Side-chain swaps in a minibinder against a Marsarchaeota protein

A tryptophan on one of the target's helices is the most distinctive residue of this site, which also includes a proline and tyrosine in a loop and strands bearing tyrosines and basic side chains. The target is a pyridoxamine 5'-phosphate oxidase putative domain-containing protein from Candidatus Marsarchaeota group 2, and the sequence used may be one domain of it. All structures here are predictions, and every effect on binding is computed from them rather than measured.

Target sequence: MAQKWKYAETFTPPAPVVKAKLCGQSVNLLVDTGFSGGVLIPFWMFERMSLLSYLTPDEYYAVMADTRKIRLYTATGVLTLGSKKHTVNTHSSPYIDKKIVGRDFLKRFLLTLNGPKSQLIVNYPTTNHEAVVSSFRL

Starting minibinder, 93 residues: QNLRKKRALRKEDLKEFALRMREKFKELRKKVGDDEEDLFELEMKALRELRKEFKKEFKNYKMSEEERRKYIGAIFTFVIRGDRELFERYLNQ

A model of the two together, with the target as the first chain:
Amino acid sequence: MAQKWKYAETFTPPAPVVKAKLCGQSVNLLVDTGFSGGVLIPFWMFERMSLLSYLTPDEYYAVMADTRKIRLYTATGVLTLGSKKHTVNTHSSPYIDKKIVGRDFLKRFLLTLNGPKSQLIVNYPTTNHEAVVSSFRL
Amino acid sequence: QNLRKKRALRKEDLKEFALRMREKFKELRKKVGDDEEDLFELEMKALRELRKEFKKEFKNYKMSEEERRKYIGAIFTFVIRGDRELFERYLNQ
């Protein structure tokens, strides 16, 4: 079932925000197609969710405001959208104060940013799996 | 006999420990340039050392597993950033 939200007024101008649960805890995640990872959260949330115990060696980076690149701590988390649970690469660093969702997760969906209606829509793809597989086998 | 008793944890004990670990990190940080992979490796080593030293330091204190995770996370952030106000906030989460 598609998920729909009005853009969040906590941003100026209002921005597309996914409202979900990450590891059982409510989070509001700004859609950021510039981020290559899955979900990026502040370190206090990362530690509260016990993710430090499940770090993976996956290499993800963030670029700070001073243009310096930092390597992110990465673990597998669970993101619940409505009633559906998704595994997701979850990232943080002591320097992170953002709550965003990036392309590593967003690529799984049909994403609509309807500016005139200030509406974010997240749809599951309706593409036939056999058709997609045949396309890649060419 | 107090065989089952452990010390009650005080925030000052955590702060004193955090300051010591911060000073150790600062000395090691001086020897590493700004390469993001070298910094990540240093931070990972600091985290492993922090967990080991925390276990030794607080072996005889009352502490739940959830409290341990909270404190280690808060202290690690302080060790890396040195932000005292953020550390206080994290301890109170």
């Amino acid at each position: 079932m598609a998920q729909k939200w009005k853009y969040a007024e906590t941003f100026t101008p209002p921005a597309p925000v996914v409202k979900a649960k990450l590891c059982g805890q409510s989070v509001n995640l700004l859609v950021d197609t510039g981020f290559s990872g899955g979900v990026l959260i502040p370190f206090w949330m990362f530690e509260r969710m016990s993710l430090l115990s499940y770090l993976t060696p996956d290499e993800y980076y963030a670029v700070m405001a001073d243009t310096r690149k930092i390597r992110l701590y990465t673990a597998t988390g669970v993101l619940t959208l409505g009633s559906k649970k998704h595994t997701v690469n979850t990232h943080s660093s002591p320097y992170i104060d953002k709550k965003i969702v990036g392309r590593d997760f967003l690529k799984r969906f049909l994403l609509t940013l309807n500016g005139p209606k200030s509406q974010l829509i997240v749809n599951y793809p309706t593409t036939n799996h056999e058709a997609v597989v045949s396309s890649f086998r060419l | 006999q107090n065989l089952r008793k452990k010390r009650a944890l005080r925030k000052e004990d955590l702060k004193e420990f955090a300051l010591r670990m911060r000073e150790k990190f600062k000395e090691l940080r001086k020897k590493v340039g700004d390469d993001e992979e070298d910094l990540f490796e240093l931070e990972m080593k600091a985290l492993r050392e922090l967990r080991k030293e925390f276990k030794k330091e607080f072996k005889n204190y009352k502490m739940s597993e959830e409290e341990r995770r909270k404190y280690i996370g808060a202290i690690f952030t302080f060790v890396i950033r040195g932000d005292r106000e953020l550390f206080e906030r994290y301890l109170n989460q």

At the start, helix 2 of the binder meets the target's Y61, K69, R71 and Y73, along with L52 and L55. Helix 3 reaches target F43, S50, P94 and Y95, and the binder's C-terminal end lies against target W44. Each round makes one swap in the working design, meaning the best binder so far.

Round 1 makes the swap E36A in helix 2, and predicted affinity is higher. The glutamate lies against target Y61 and K69 and forms a salt bridge with the lysine. Alanine still touches both but gives up the charge pairing. The contacts do not explain the gain, although they show that this salt bridge is dispensable. E36A enters the working design.

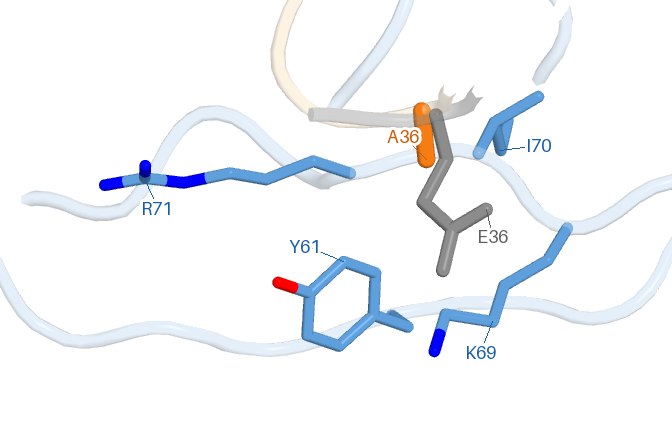
E36A, with the old side chain in gray, the new one in orange and target Y61, K69, I70 and R71 in blue. Dashes in these pictures mark polar contacts in a single prediction; a bond that most other predictions lack is treated as absent in the text.

In round 2, R81K in helix 3 is disfavored by the calculation. Arginine donates a hydrogen bond to the backbone of target P94, rests on Y95 and pairs with D97. Lysine touches P94 and Y95 but makes neither polar contact. Since the charge is unchanged, the loss probably reflects the reach and hydrogen-bonding geometry of the guanidinium group. The binder keeps R81.

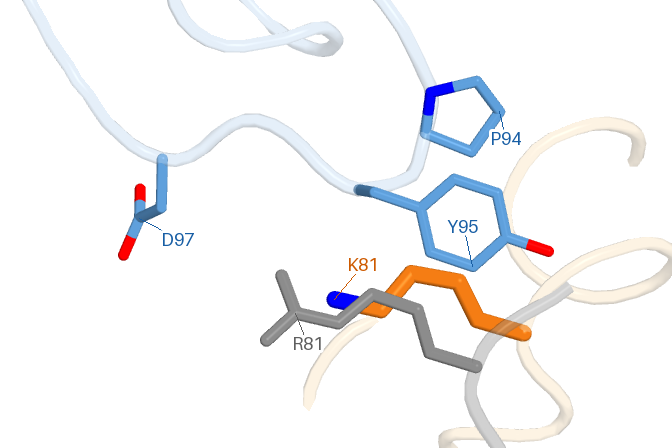
R81K beside target P94, Y95 and D97.

Round 3 tries E37W in helix 2, which lowers predicted affinity. Although the glutamate sits near the like charge of target E59, it hydrogen-bonds to Y61 and forms a salt bridge with R71. Tryptophan lies against E59 and R71 and loses both polar interactions. Its larger surface apparently cannot replace a carboxylate here, and the swap is dropped.

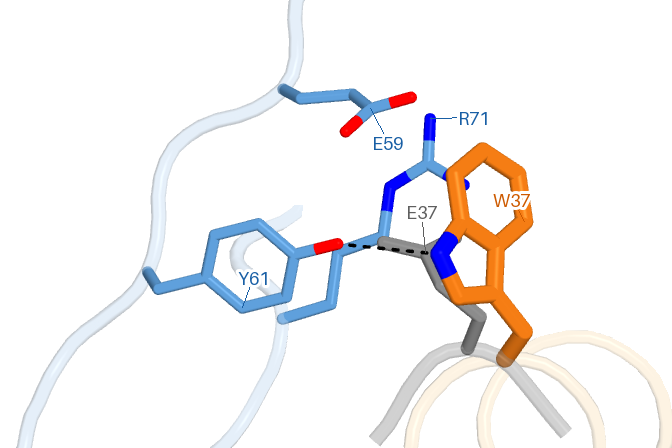
E37W among target E59, Y61 and R71.

Round 4, R69L in helix 3, leaves predicted affinity about the same. Arginine runs along target E47 and R48 and hydrogen-bonds to S50, whereas leucine reaches only E47. The salt bridge from binder R81 to target D97 also disappears in this model, suggesting that neither polar link is decisive alone. The working design is unchanged.

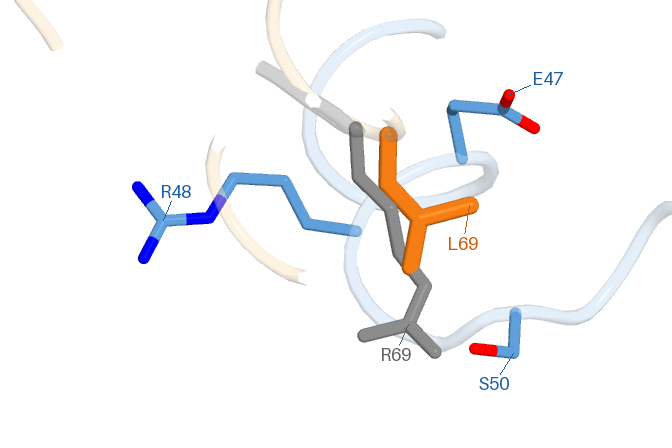
R69L with target E47, R48 and S50.

In round 5, the calculation is indifferent to I80P in helix 3. Proline touches target P94 and Y95, as isoleucine does. Proline often disturbs a helix because it lacks a backbone amide hydrogen, but no net penalty appears here, perhaps because the nonpolar contact survives. Isoleucine stays.

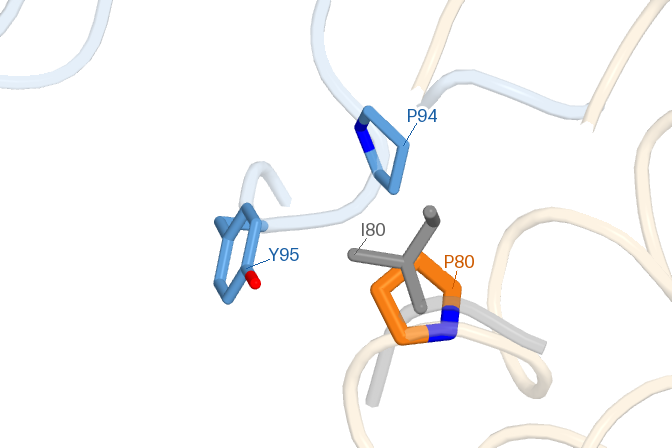
I80P next to target P94 and Y95.

Round 6 shortens another helix 3 side chain with I72V, and predicted affinity hardly moves. Both residues only graze target E47, so removing one carbon probably changes little at the interface. The swap is not carried forward.

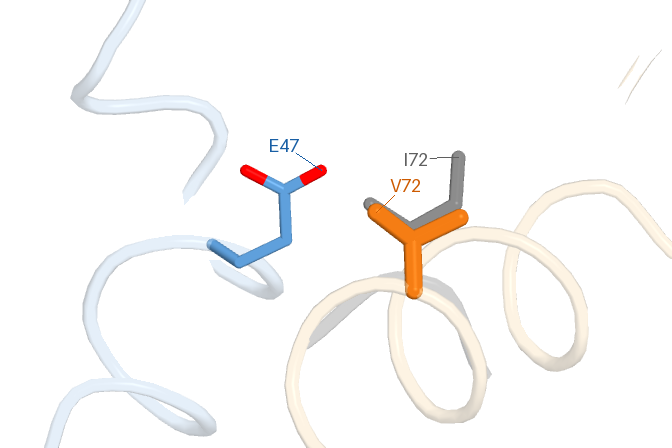
I72V near target E47.

Round 7 introduces E43W in helix 2, and predicted affinity is much higher. The glutamate's hydrogen bond to target Y73 gives way to tryptophan packing against target P94 and Y95. Proline and tyrosine rings are good partners for a broad indole, which plausibly explains the gain: helix 2 now joins helix 3 on this loop. Nearby, the backbone of binder M44 gains a hydrogen bond to target Y73 and binder L47 reaches target F43, while binder F76 loses contact with Y73. The working design now carries E36A and E43W.

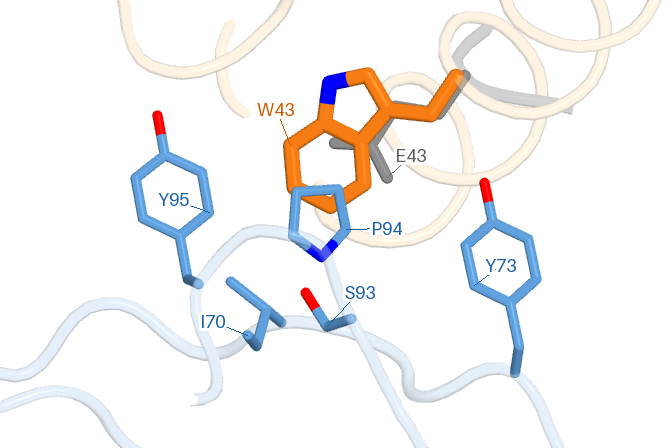
E43W with target I70, Y73, S93, P94 and Y95.

In round 8, I80V makes no appreciable difference to predicted affinity. Valine preserves the contacts with target P94 and Y95, so the extra carbon of isoleucine seems unnecessary for covering the loop. With no gain, the binder retains I80.

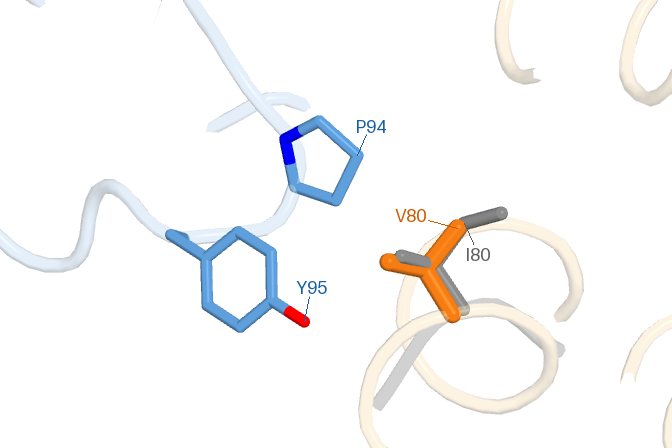
I80V beside target P94 and Y95.

Round 9 brings A74I to helix 3 and is strongly favored by the calculation. Alanine scarcely reaches target W44, while isoleucine sits against it. The larger branched side chain probably buries indole surface that a methyl group leaves uncovered. Binder K70 also comes into contact with target W44, and binder M44 with target L52. A74I joins E36A and E43W in the working design.

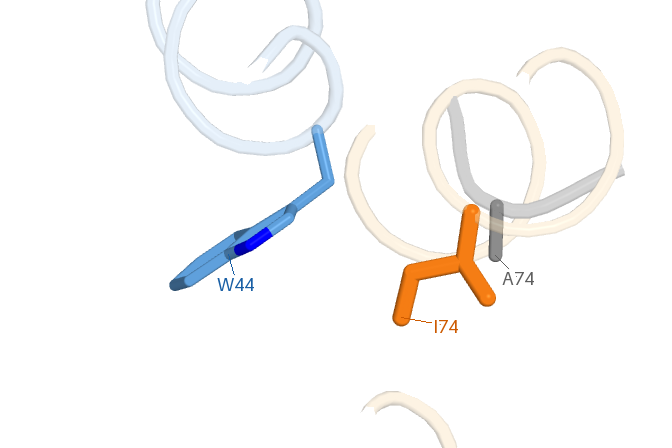
A74I next to target W44.

With W43D in round 10, predicted affinity is much lower. The binder's tryptophan covers target P94 and Y95, but aspartate only brushes Y73 and Y95. The backbone hydrogen bond from binder F40 to target Y73 is lost too, as is the contact of binder M44 with target L52. A short, charged side chain appears poorly suited to these ring surfaces, and tryptophan stays.

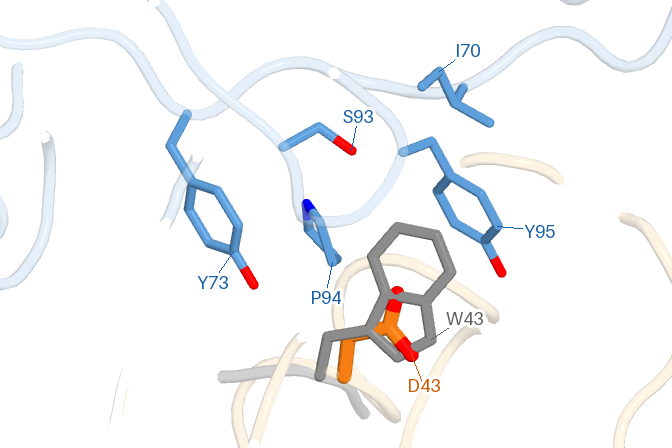
W43D with target I70, Y73, S93, P94 and Y95.

Round 11 repeats I80V, now with I74 present in the binder, and the prediction is again level with the working design. Either side chain contacts target P94 and Y95. Taken with the proline result, this suggests that the position accepts several compact nonpolar residues. The swap is set aside.

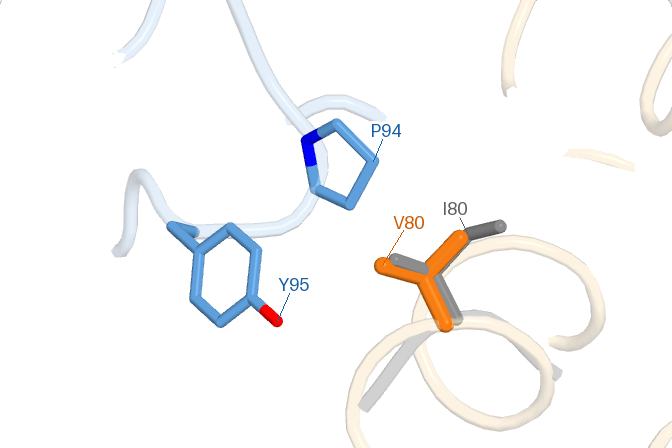
I80V shown with target P94 and Y95.

In round 12, R81H is strongly disfavored by the calculation. The variant yields no reliable bound arrangement, so its contacts cannot be described. Histidine is shorter than arginine and mostly uncharged at neutral pH, and it may be unable to reproduce the combined contacts with target Y95, D97 and the P94 backbone. That reading agrees with the lysine result, and arginine remains.

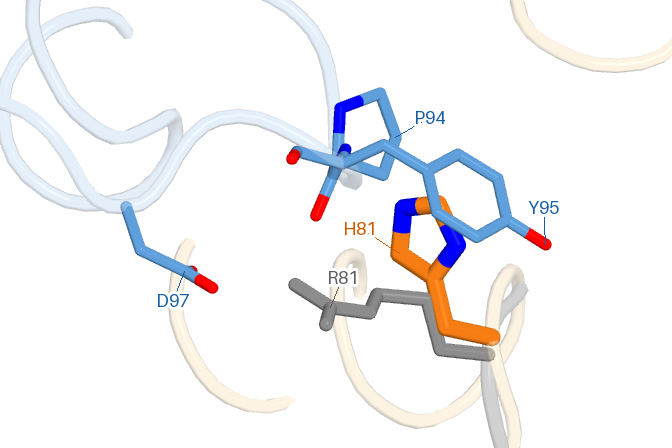
R81H, with the variant laid onto the earlier design's pose, beside target P94, Y95 and D97.

Round 13 removes a charge from helix 3 with E66Q, and predicted affinity is essentially unchanged. Glutamate lies against target R48 and forms a salt bridge with it, whereas glutamine only skims target Q25 and R48. Binder R69 also loses its hydrogen bond to the R48 backbone. These links seem to add little, perhaps because water competes for them. The binder keeps E66.

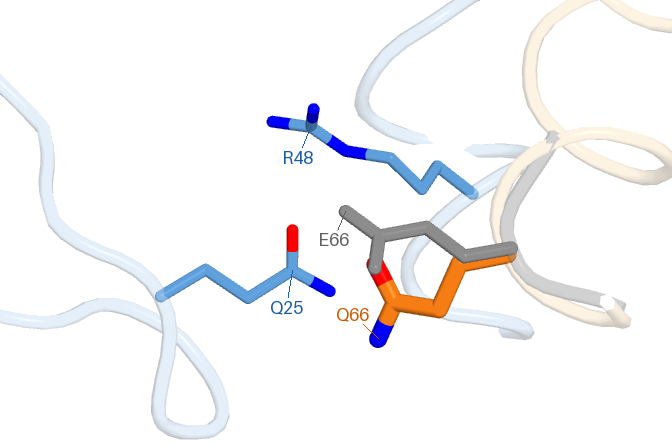
E66Q near target Q25 and R48.

E37D, in round 14, is neither favored nor disfavored. Aspartate keeps the hydrogen bond to target Y61 and the salt bridge with R71, and it is no longer close to the like charge of E59. Set beside E37W, this suggests that the carboxylate matters more than the length of the side chain. Glutamate stays in the working design.

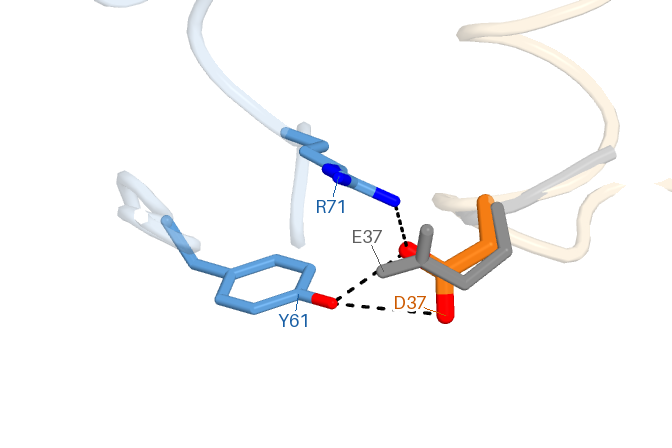
E37D with target Y61 and R71.

Round 15 tests R89K in helix 4, with no real change in predicted affinity. Neither residue makes a persistent contact with the target, and both are positively charged, so the interface probably has little way to distinguish them. The swap is not adopted.

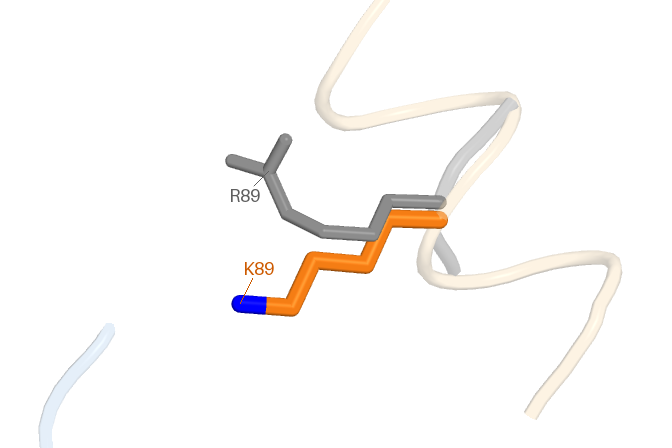
R89K, with no target residue close enough to be drawn.

In round 16, R69K holds predicted affinity at about the same level. Lysine keeps the contacts with target E47 and R48 and the hydrogen bond to S50, but loses the one to the R48 backbone. Leucine is also tolerated in round 4, so this position appears undemanding. Arginine is retained.

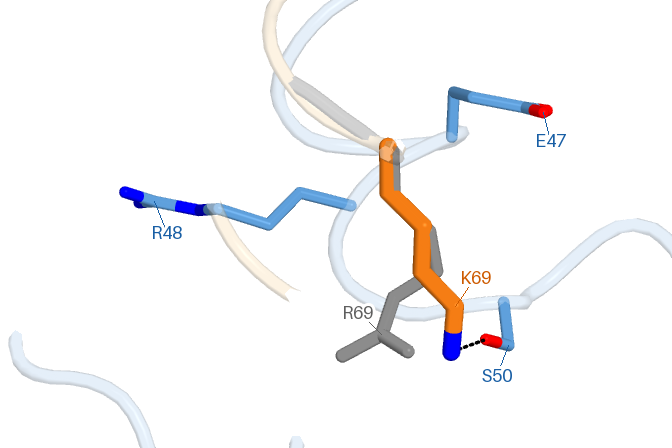
R69K beside target E47, R48 and S50.

Round 17 makes the swap W43M, and predicted affinity is lower. Methionine still touches target P94 but no longer Y95. As with aspartate, binder F40 loses its backbone hydrogen bond to target Y73, and binder M44 leaves target L52. The penalty is smaller than for aspartate, consistent with a flexible nonpolar chain replacing part of the indole's surface. The swap is rejected.

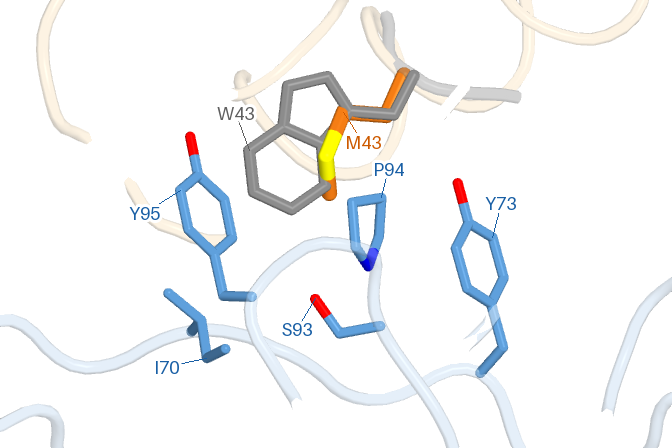
W43M with target I70, Y73, S93, P94 and Y95.

The best design overall is the one reached in round 9, carrying E36A, E43W and A74I. Its predicted affinity is much higher than that of the starting design, and its interface is modelled with confidence.

Final sequence: QNLRKKRALRKEDLKEFALRMREKFKELRKKVGDDAEDLFELWMKALRELRKEFKKEFKNYKMSEEERRKYIGIIFTFVIRGDRELFERYLNQ

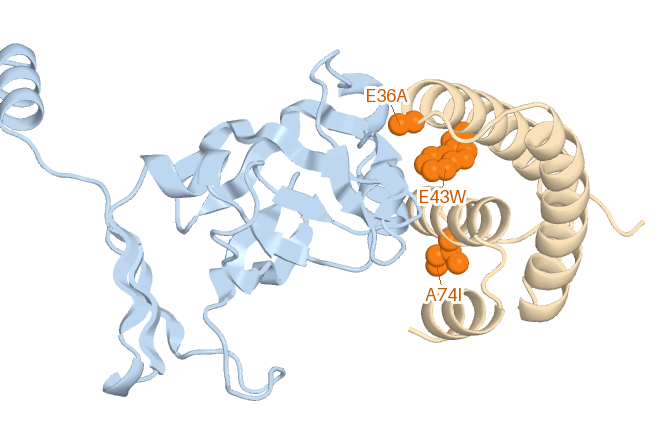
The whole final complex, with the target in pale blue, the binder in pale orange and the side chains that differ from the start as orange spheres.

Against this target, the predictions chiefly favor nonpolar cover over two patches. Target P94 and Y95 are best served by tryptophan at binder position 43, and target W44 by isoleucine rather than alanine at binder position 74. Binder F40, M44, L47 and F76 supply further packing around target F43, L52 and Y73, although no swap tests them. Two polar positions also matter: an acidic residue at binder 37, facing target Y61 and R71, and arginine at binder 81, facing the target's P94 backbone, Y95 and D97. At binder 36, alanine is preferred to glutamate despite the lost salt bridge.

Binder positions 66, 69, 72, 80 and 89 tolerate the swaps tried without benefiting from them. The changes to avoid, according to the predictions, are trading the indole at 43 for methionine or especially aspartate, replacing the carboxylate at 37 with a bulky aromatic ring, and treating lysine or histidine as a substitute for arginine at 81.